Engineer: A loop tryptophan, flanked by an aspartate and a proline, marks this site on chemosensory protein A 75a from Schizophora.

The target sequence is: MKWLVIIVLLQLLEKIKCEQSYEVTNERLEPFEGDSQTLVLFDGLKTIGRERALNGSFKFLGEMNNDDFKVSVELYSSPNGDGEFKRMVMDVPQTSICECFKKFYVQFVQPSLKTGETTNFPVVDDDFCPVPEGEFYVKNVILNTQDWPSQVPRGIVKAIITFFSGGKNVGGLIVEVKIEDRQS

The starting minibinder, 89 residues long, is: MKVKINIEIETEDKEIEKKYYELVKPYLKIVKDVFKDSKGVEFEVDIKVIPKSNFVWAYIEVDGGDYHVFPITDDLEYNRHMVERVKNQ

Predicted starting complex, target first:
Amino acid sequence: MKWLVIIVLLQLLEKIKCEQSYEVTNERLEPFEGDSQTLVLFDGLKTIGRERALNGSFKFLGEMNNDDFKVSVELYSSPNGDGEFKRMVMDVPQTSICECFKKFYVQFVQPSLKTGETTNFPVVDDDFCPVPEGEFYVKNVILNTQDWPSQVPRGIVKAIITFFSGGKNVGGLIVEVKIEDRQS
Amino acid sequence: MKVKINIEIETEDKEIEKKYYELVKPYLKIVKDVFKDSKGVEFEVDIKVIPKSNFVWAYIEVDGGDYHVFPITDDLEYNRHMVERVKNQ
Repeated sequence: MKWLVIIVLLQLLEKIKCEQSYEVTNERLEPFEGDSQTLVLFDGLKTIGRERALNGSFKFLGEMNNDDFKVSVELYSSPNGDGEFKRMVMDVPQTSICECFKKFYVQFVQPSLKTGETTNFPVVDDDFCPVPEGEFYVKNVILNTQDWPSQVPRGIVKAIITFFSGGKNVGGLIVEVKIEDRQS
Repeated sequence: MKVKINIEIETEDKEIEKKYYELVKPYLKIVKDVFKDSKGVEFEVDIKVIPKSNFVWAYIEVDGGDYHVFPITDDLEYNRHMVERVKNQ
């Protein structure tokens, strides 16, 4: 009896201590088209409600294999939230798409997009390739930052996510998030 | 030149902790190699273990500048790319 209560209390304390010192809010989503063709569509994603949850869908118009497709991510920081952005050192250089999903999507996005719960996008595992074509729902998602770094720049962070086919831009998404110190 | 590296090993599992130390070793060799030609370079390394989800991070500061955070990965080419961007900023 008393041993079980102690275990439960320790588990609750661990959950509190594992919470990030910052909170992240979705500020803005801006989909963009490719240079000659667009193969990834993010115009169906919006923020909804006071909590600014991500909701809607995105589309991949064709299957994307690791040989022909790459993704890059550029990061910018605006500490004052005033629209003045400087390039962050951290980035994702153009990386074969399945490797990009296995390394970065898994860490930064998959905790928020839970297959069978908040999305129908498949679980990305070691055997993930190619990236499937289809339309994938996003249901009322608040970003889960459990696997993000313990310290990140505060203010507005802008991510420019670009998809490439044969070296040509085939569309992507600009995501802006607000990162603030968590109030105790 | 002073290069300060703070490493956060995030895990509750002692076996994973040992695995992460094996990722840190070649990472530190990359840092040393990237900065080897810098004038009068000195390295300060701190490693901290935090009971969180299973990841390992490097925070690198050069000459009292801003900290830059990166994951430490098993992709040595990516690891080197990030350290080179710190040096060449």

How are its variants compared?

Analyst: Each candidate is judged against the parent sequence, the best design so far. All structures and outcomes are computed, with no experimental support.

Engineer: What happens with p.Glu8Asp and p.Tyr67Ile? The binder's Glu8, on strand 1, hydrogen-bonds to target Ser150, while its loop residue Tyr67 has no lasting contact.

Analyst: The candidate ranks higher and becomes the parent sequence. Asp8 keeps the bond with a shorter side chain, Ile67 stays clear of the target, and binder Lys52 loses its bond to target Gln20. These contacts don't explain the gain, and neither mutation can be credited alone.

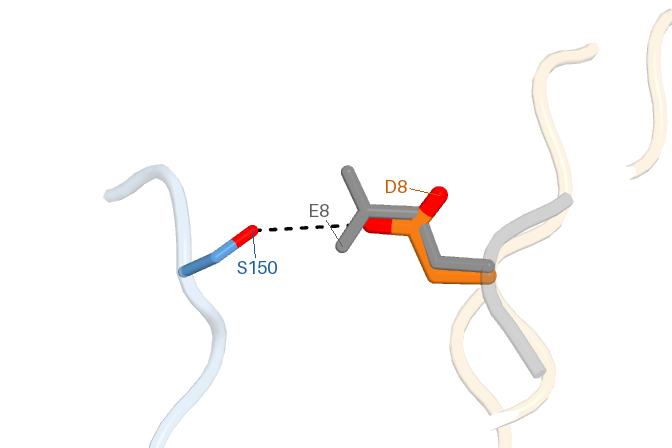
The p.Glu8Asp mutation beside target Ser150, with the old side chain gray, the new one orange and target residues blue. Dashes in these pictures mark polar contacts in a single prediction; some don't hold up in repeat predictions, and the text doesn't count them.

Engineer: The binder's loop residue Asp66 forms a salt bridge with target Lys86. What does p.Asp66Asn do?

Analyst: The modelled interaction gets weaker, so Asp66 stays. Asparagine makes no steady contact despite its similar size, which suggests that the charge matters.

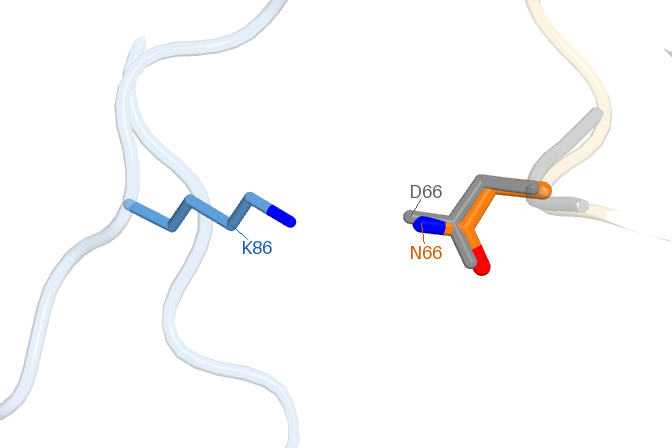
The p.Asp66Asn mutation with target Lys86.

Engineer: And p.Asp8Lys, reversing the charge of the residue bonded to target Ser150?

Analyst: It ranks lower. Lysine also bonds to that serine, so the contacts leave the drop unexplained, though an acid may suit the surroundings better.

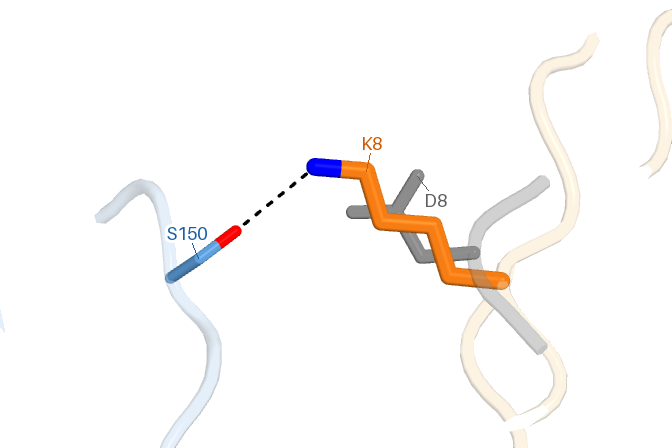
The p.Asp8Lys mutation with target Ser150.

Engineer: Take p.Ser53Asn with p.Arg85Phe. Binder Ser53, in a loop, hydrogen-bonds to target Asp147. Binder Arg85, on helix 2, lies near the target's like-charged Arg87, but forms a salt bridge with its Asp91 and bonds to its Met88 and Val89 backbone.

Analyst: By the model, this candidate is far less likely to bind. It has no reliable placement, so new contacts can't be read. Phenylalanine cannot supply arginine's polar bonds, a plausible cause, although the other mutation may contribute.

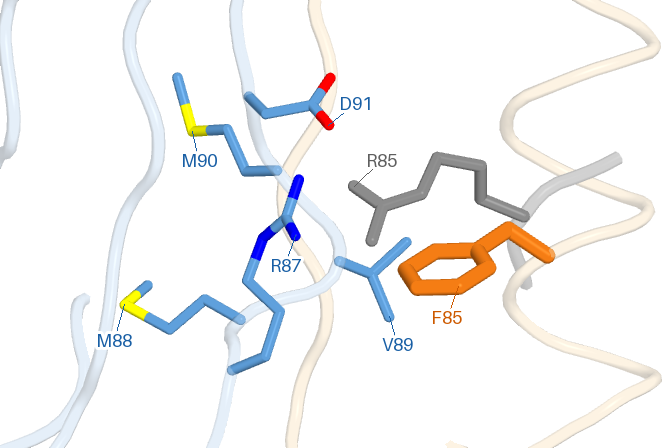
The p.Arg85Phe mutation with target residues Arg87 through Asp91.

Engineer: What about p.Lys52Thr with p.Val69Tyr? The binder's loop residue Lys52 only grazes the target, and its Val69, on strand 4, rests against target Pro149.

Analyst: The pair ranks far lower. Thr52 brushes target Asp147, Tyr69 contacts target Gln151, Val152 and Pro153 in place of Pro149, and binder Ser53 loses its hydrogen bond. Tyrosine may be too bulky for valine's spot, though its effect isn't isolated.

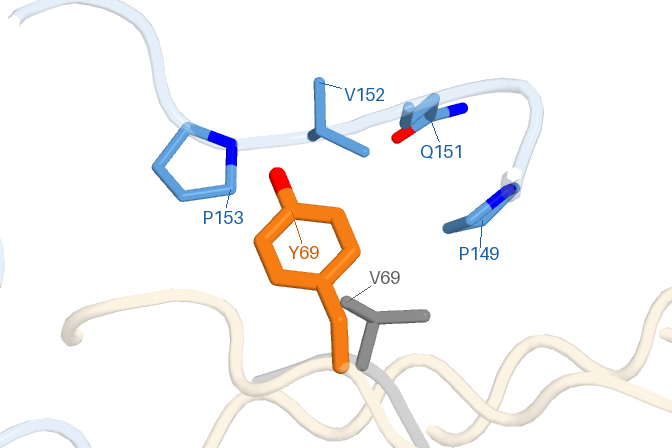
The p.Val69Tyr mutation with target Pro149, Gln151, Val152 and Pro153.

Engineer: Consider p.Trp57Leu and p.Tyr78His. Binder Trp57, on strand 3, lies against target Gln107, Phe108, Trp148 and Pro149. Binder Tyr78, on helix 2, touches the target's Pro93 and Phe104 and bonds to its Asp91 backbone.

Analyst: Predicted binding becomes much less likely, and no dependable arrangement of the complex emerges. Shrinking both aromatics probably removes too much nonpolar surface, but their shares can't be separated.

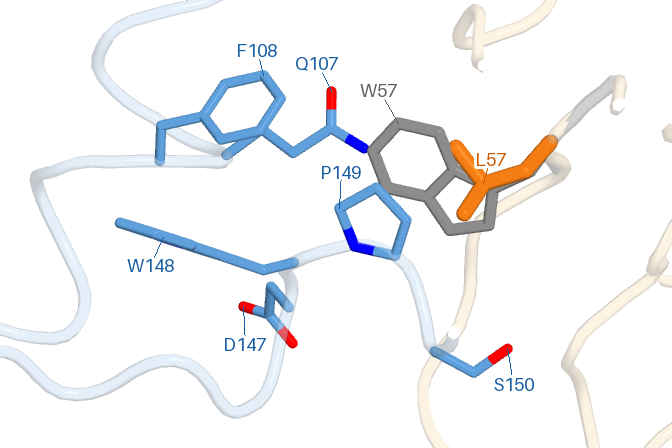
The p.Trp57Leu mutation laid onto the earlier design's pose, with target Gln107, Phe108, Trp148 and Pro149.

Engineer: Binder His68, on strand 4, leans on target Val89. How does p.His68Phe fare?

Analyst: The modelled interaction gets much weaker. Phenylalanine still touches that valine, so the contacts offer no clear cause.

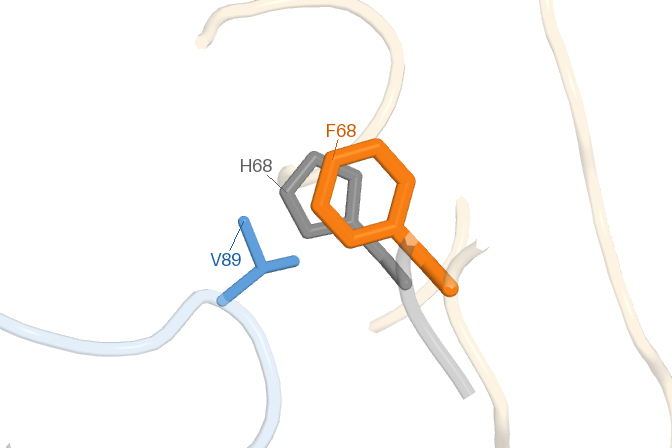
The p.His68Phe mutation with target Val89.

Engineer: And p.His68Leu, at the same contact with target Val89?

Analyst: That ranks lower, so His68 stays. Leucine also keeps the contact. Since both nonpolar replacements fall short, histidine's polar ring may suit this position in a way that packing alone doesn't capture.

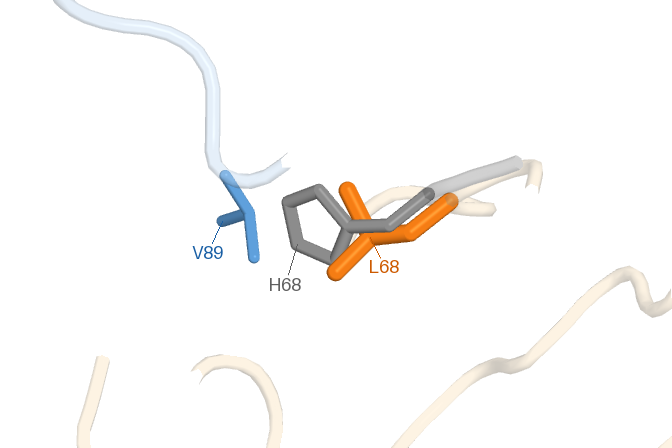
The p.His68Leu mutation with target Val89.

Engineer: What of p.Trp57Phe, changing the ring that meets target Gln107, Phe108, Trp148 and Pro149?

Analyst: It ranks far higher and is the new parent sequence. Phe57 touches just Trp148 and Pro149 on the target. Binder Lys52 regains its bond to target Gln20, while binder Ser53 now touches target Asp147 without bonding. The smaller ring may let the surfaces settle together while preserving aromatic packing.

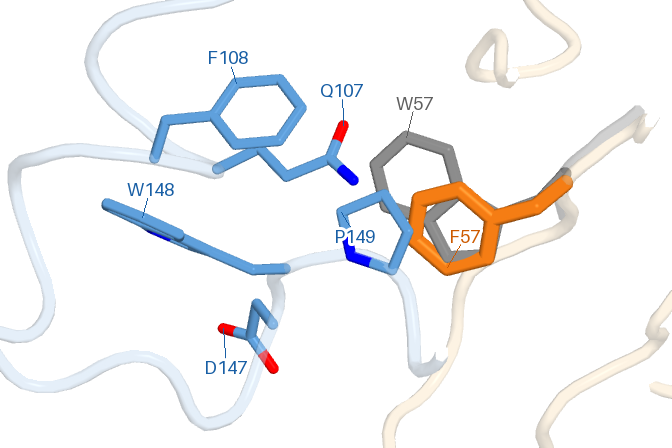
The p.Trp57Phe mutation with target Gln107, Phe108, Trp148 and Pro149.

Engineer: How about p.Tyr27Phe with p.Phe55Asn? Binder Tyr27, on helix 1, has no stable target contact, and binder Phe55, on strand 3, sits against target Gln107 and Asp147.

Analyst: The modelled interaction gets stronger, and both mutations carry forward. Asn55 hydrogen-bonds to both of those target residues, while Phe27 stays off the interface. Binder Ser53 bonds to the target's Asp147 and Gln146 backbone, and binder Phe57 reaches target Phe108. An amide probably suits this polar patch better than a ring, though Phe27 could also contribute.

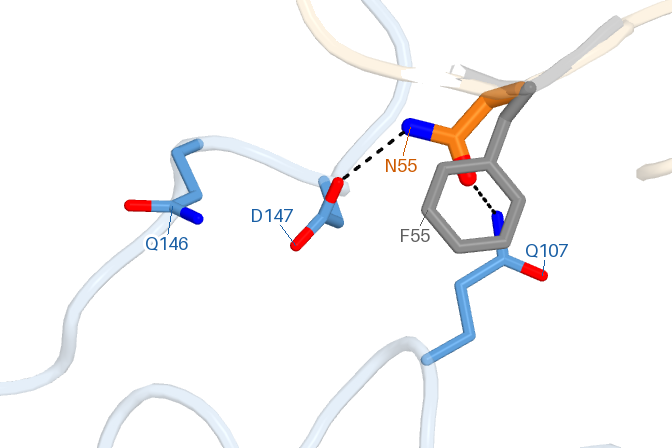
The p.Phe55Asn mutation with target Gln107, Gln146 and Asp147.

Engineer: Then p.Asp8Gly with p.Arg85Val? Binder Asp8 now only skims target Ser150, while binder Arg85 still holds target Asp91 and the nearby backbone.

Analyst: This one falls far below the parent sequence. Gly8 has no steady contact, Val85 keeps only the packing against target Val89, and binder Ser53 loses its bonds. Losing arginine's polar network is a likely cause, and glycine may also loosen the strand.

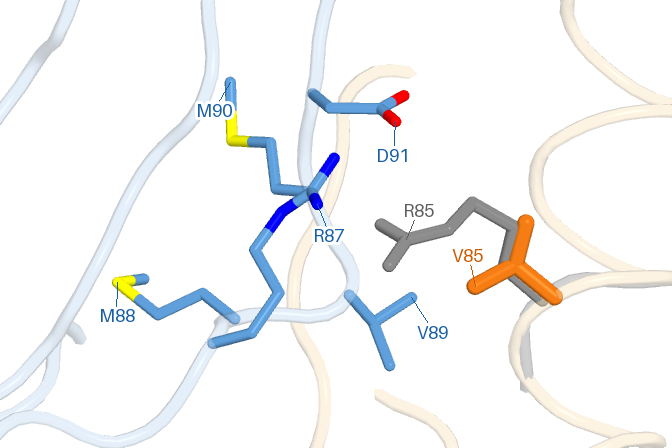
The p.Arg85Val mutation with target residues Arg87 through Asp91.

Engineer: What follows from p.Phe57Gln and p.Tyr78Leu? Binder Phe57 meets target Phe108, Trp148 and Pro149, and binder Tyr78 meets target Pro93, Phe104 and the Asp91 backbone.

Analyst: The model makes binding far less likely. Gln57 retains only target Pro149. Leu78 keeps the packing but cannot make the backbone bond, and binder Asp75 loses its salt bridge to target Lys103. Aromatic rings seem useful here, though again both change together.

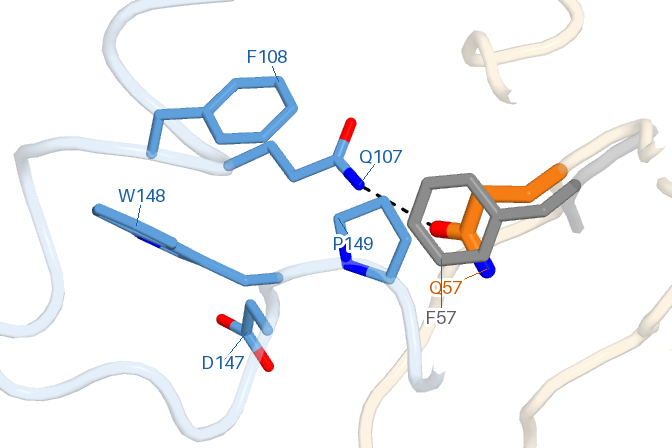
The p.Phe57Gln mutation with target Phe108, Trp148 and Pro149.

Engineer: And p.Ser53Ala with p.Gln89Met? Binder Ser53 bonds to target Gln146 and Asp147, and the binder's terminal Gln89 touches target Val89.

Analyst: The ranking is about level, so the parent sequence stays. Ala53 barely reaches the serine's partners, Met89 has no lasting contact, and binder Val86 picks up target Val89. The lost contacts appear dispensable, unless the new packing offsets them.

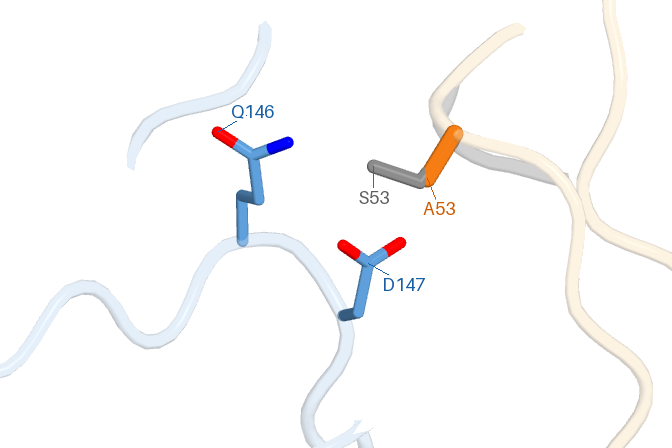
The p.Ser53Ala mutation with target Gln146 and Asp147.

Engineer: The binder's loop residue Asp74 lightly brushes target Lys103. What does p.Asp74Leu change?

Analyst: Predicted binding is essentially unchanged, and the mutation isn't kept. Leucine makes no steady contact, so this position probably contributes little.

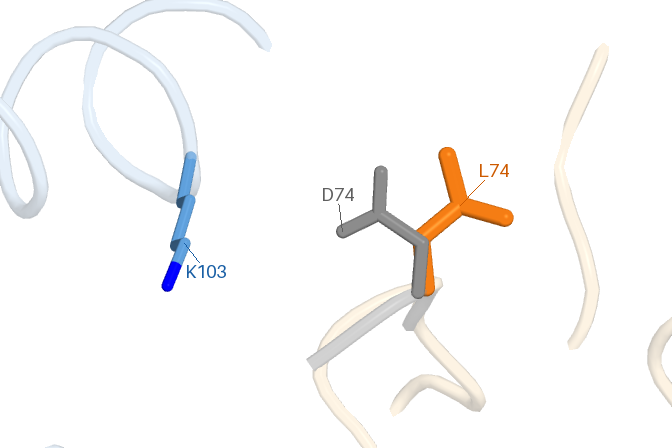
The p.Asp74Leu mutation with target Lys103.

Engineer: Take p.Tyr78Trp and p.Met82Tyr, both on helix 2. Binder Tyr78 engages target Asp91, Pro93 and Phe104, and binder Met82 lies against target Met90.

Analyst: The candidate roughly ties with the parent sequence, which stays. Trp78 spreads over the target's Val92, Pro93, Thr95, Lys103 and Phe104 and bonds to its Glu99, while Tyr82 takes over the bond to its Asp91 backbone. However, binder Phe70 loses target Met90, binder Pro71 loses target Phe108, and binder Asp75 sits near the like-charged target Glu99. Gains and losses plausibly cancel.

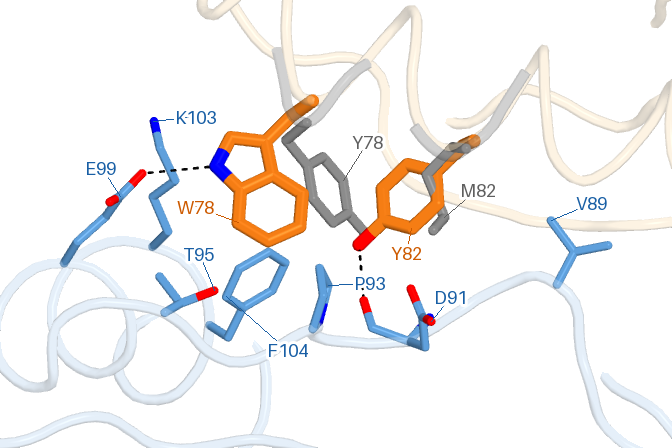
The p.Tyr78Trp and p.Met82Tyr mutations with target Asp91, Pro93, Glu99, Lys103 and Phe104.

Engineer: What about p.Tyr21Arg with p.His81Arg? Binder Tyr21, on helix 1, has no regular target contact. Binder His81, on helix 2, bonds to target Asp91 and touches target Pro93.

Analyst: The modelled interaction weakens. Arg21 stays off the target, and Arg81 keeps the proline contact but loses the bond despite its positive charge. Histidine's shorter reach may fit better, though the helix 1 mutation could matter too.

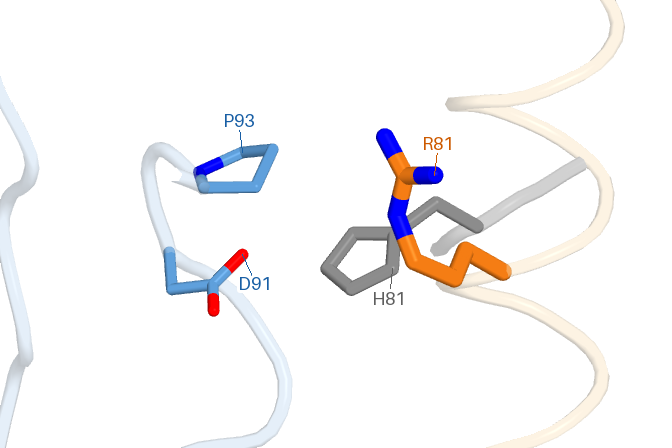
The p.His81Arg mutation with target Asp91 and Pro93.

Engineer: And p.Asp8His with p.Arg85Ile? Binder Asp8 hardly reaches target Ser150, and binder Arg85 bonds to target Asp91 and the Met88 and Val89 backbone.

Analyst: They rank far lower. His8 bonds to the serine, but Ile85 only rests against target Val89. Every nonpolar replacement of Arg85 accompanies a large drop, which points to its polar bonds, although none is tested alone.

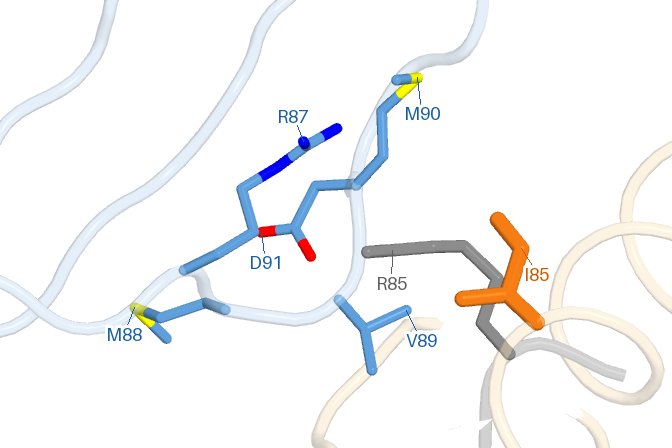
The p.Arg85Ile mutation with target residues Arg87 through Asp91.

Engineer: Which design comes out best overall?

Analyst: The one carrying p.Glu8Asp, p.Tyr27Phe, p.Phe55Asn, p.Trp57Phe and p.Tyr67Ile. It ranks far above the start, with a confidently predicted interface.

Its sequence is: MKVKINIDIETEDKEIEKKYYELVKPFLKIVKDVFKDSKGVEFEVDIKVIPKSNNVFAYIEVDGGDIHVFPITDDLEYNRHMVERVKNQ

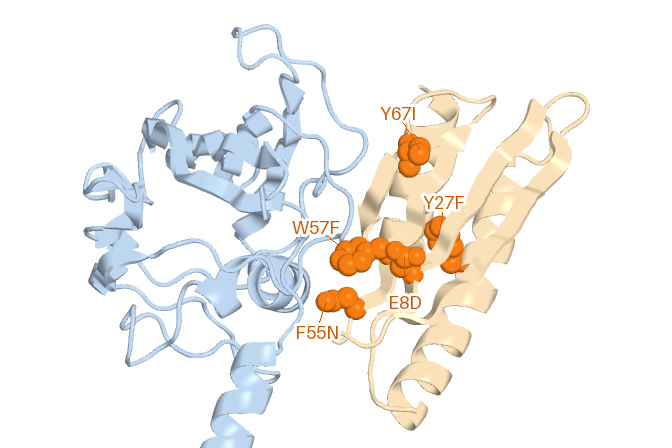
The whole final complex, with the target pale blue, the binder pale orange and side chains that differ from the start as orange spheres.

Engineer: So what does this target want from a binder?

Analyst: Along the target's loop from Lys86 to Pro93, the predictions favor polar partners amid the packing. On the binder, that means an acid at 66, histidines at 68 and 81, arginine at 85 and an aromatic at 78. Against target Phe108, Trp148 and Pro149, they favor phenylalanine over tryptophan at binder position 57, the clearest single gain, with a compact valine at 69. Binder Asn55 appears to suit target Gln107 and Asp147.

They argue against neutralizing binder Asp66, putting lysine at 8 or making 68 nonpolar. With less certainty, since the mutations come in pairs, they also disfavor nonpolar residues at 85, bulk at 69, arginine at 81 and replacing the aromatics at 57 and 78 with smaller side chains.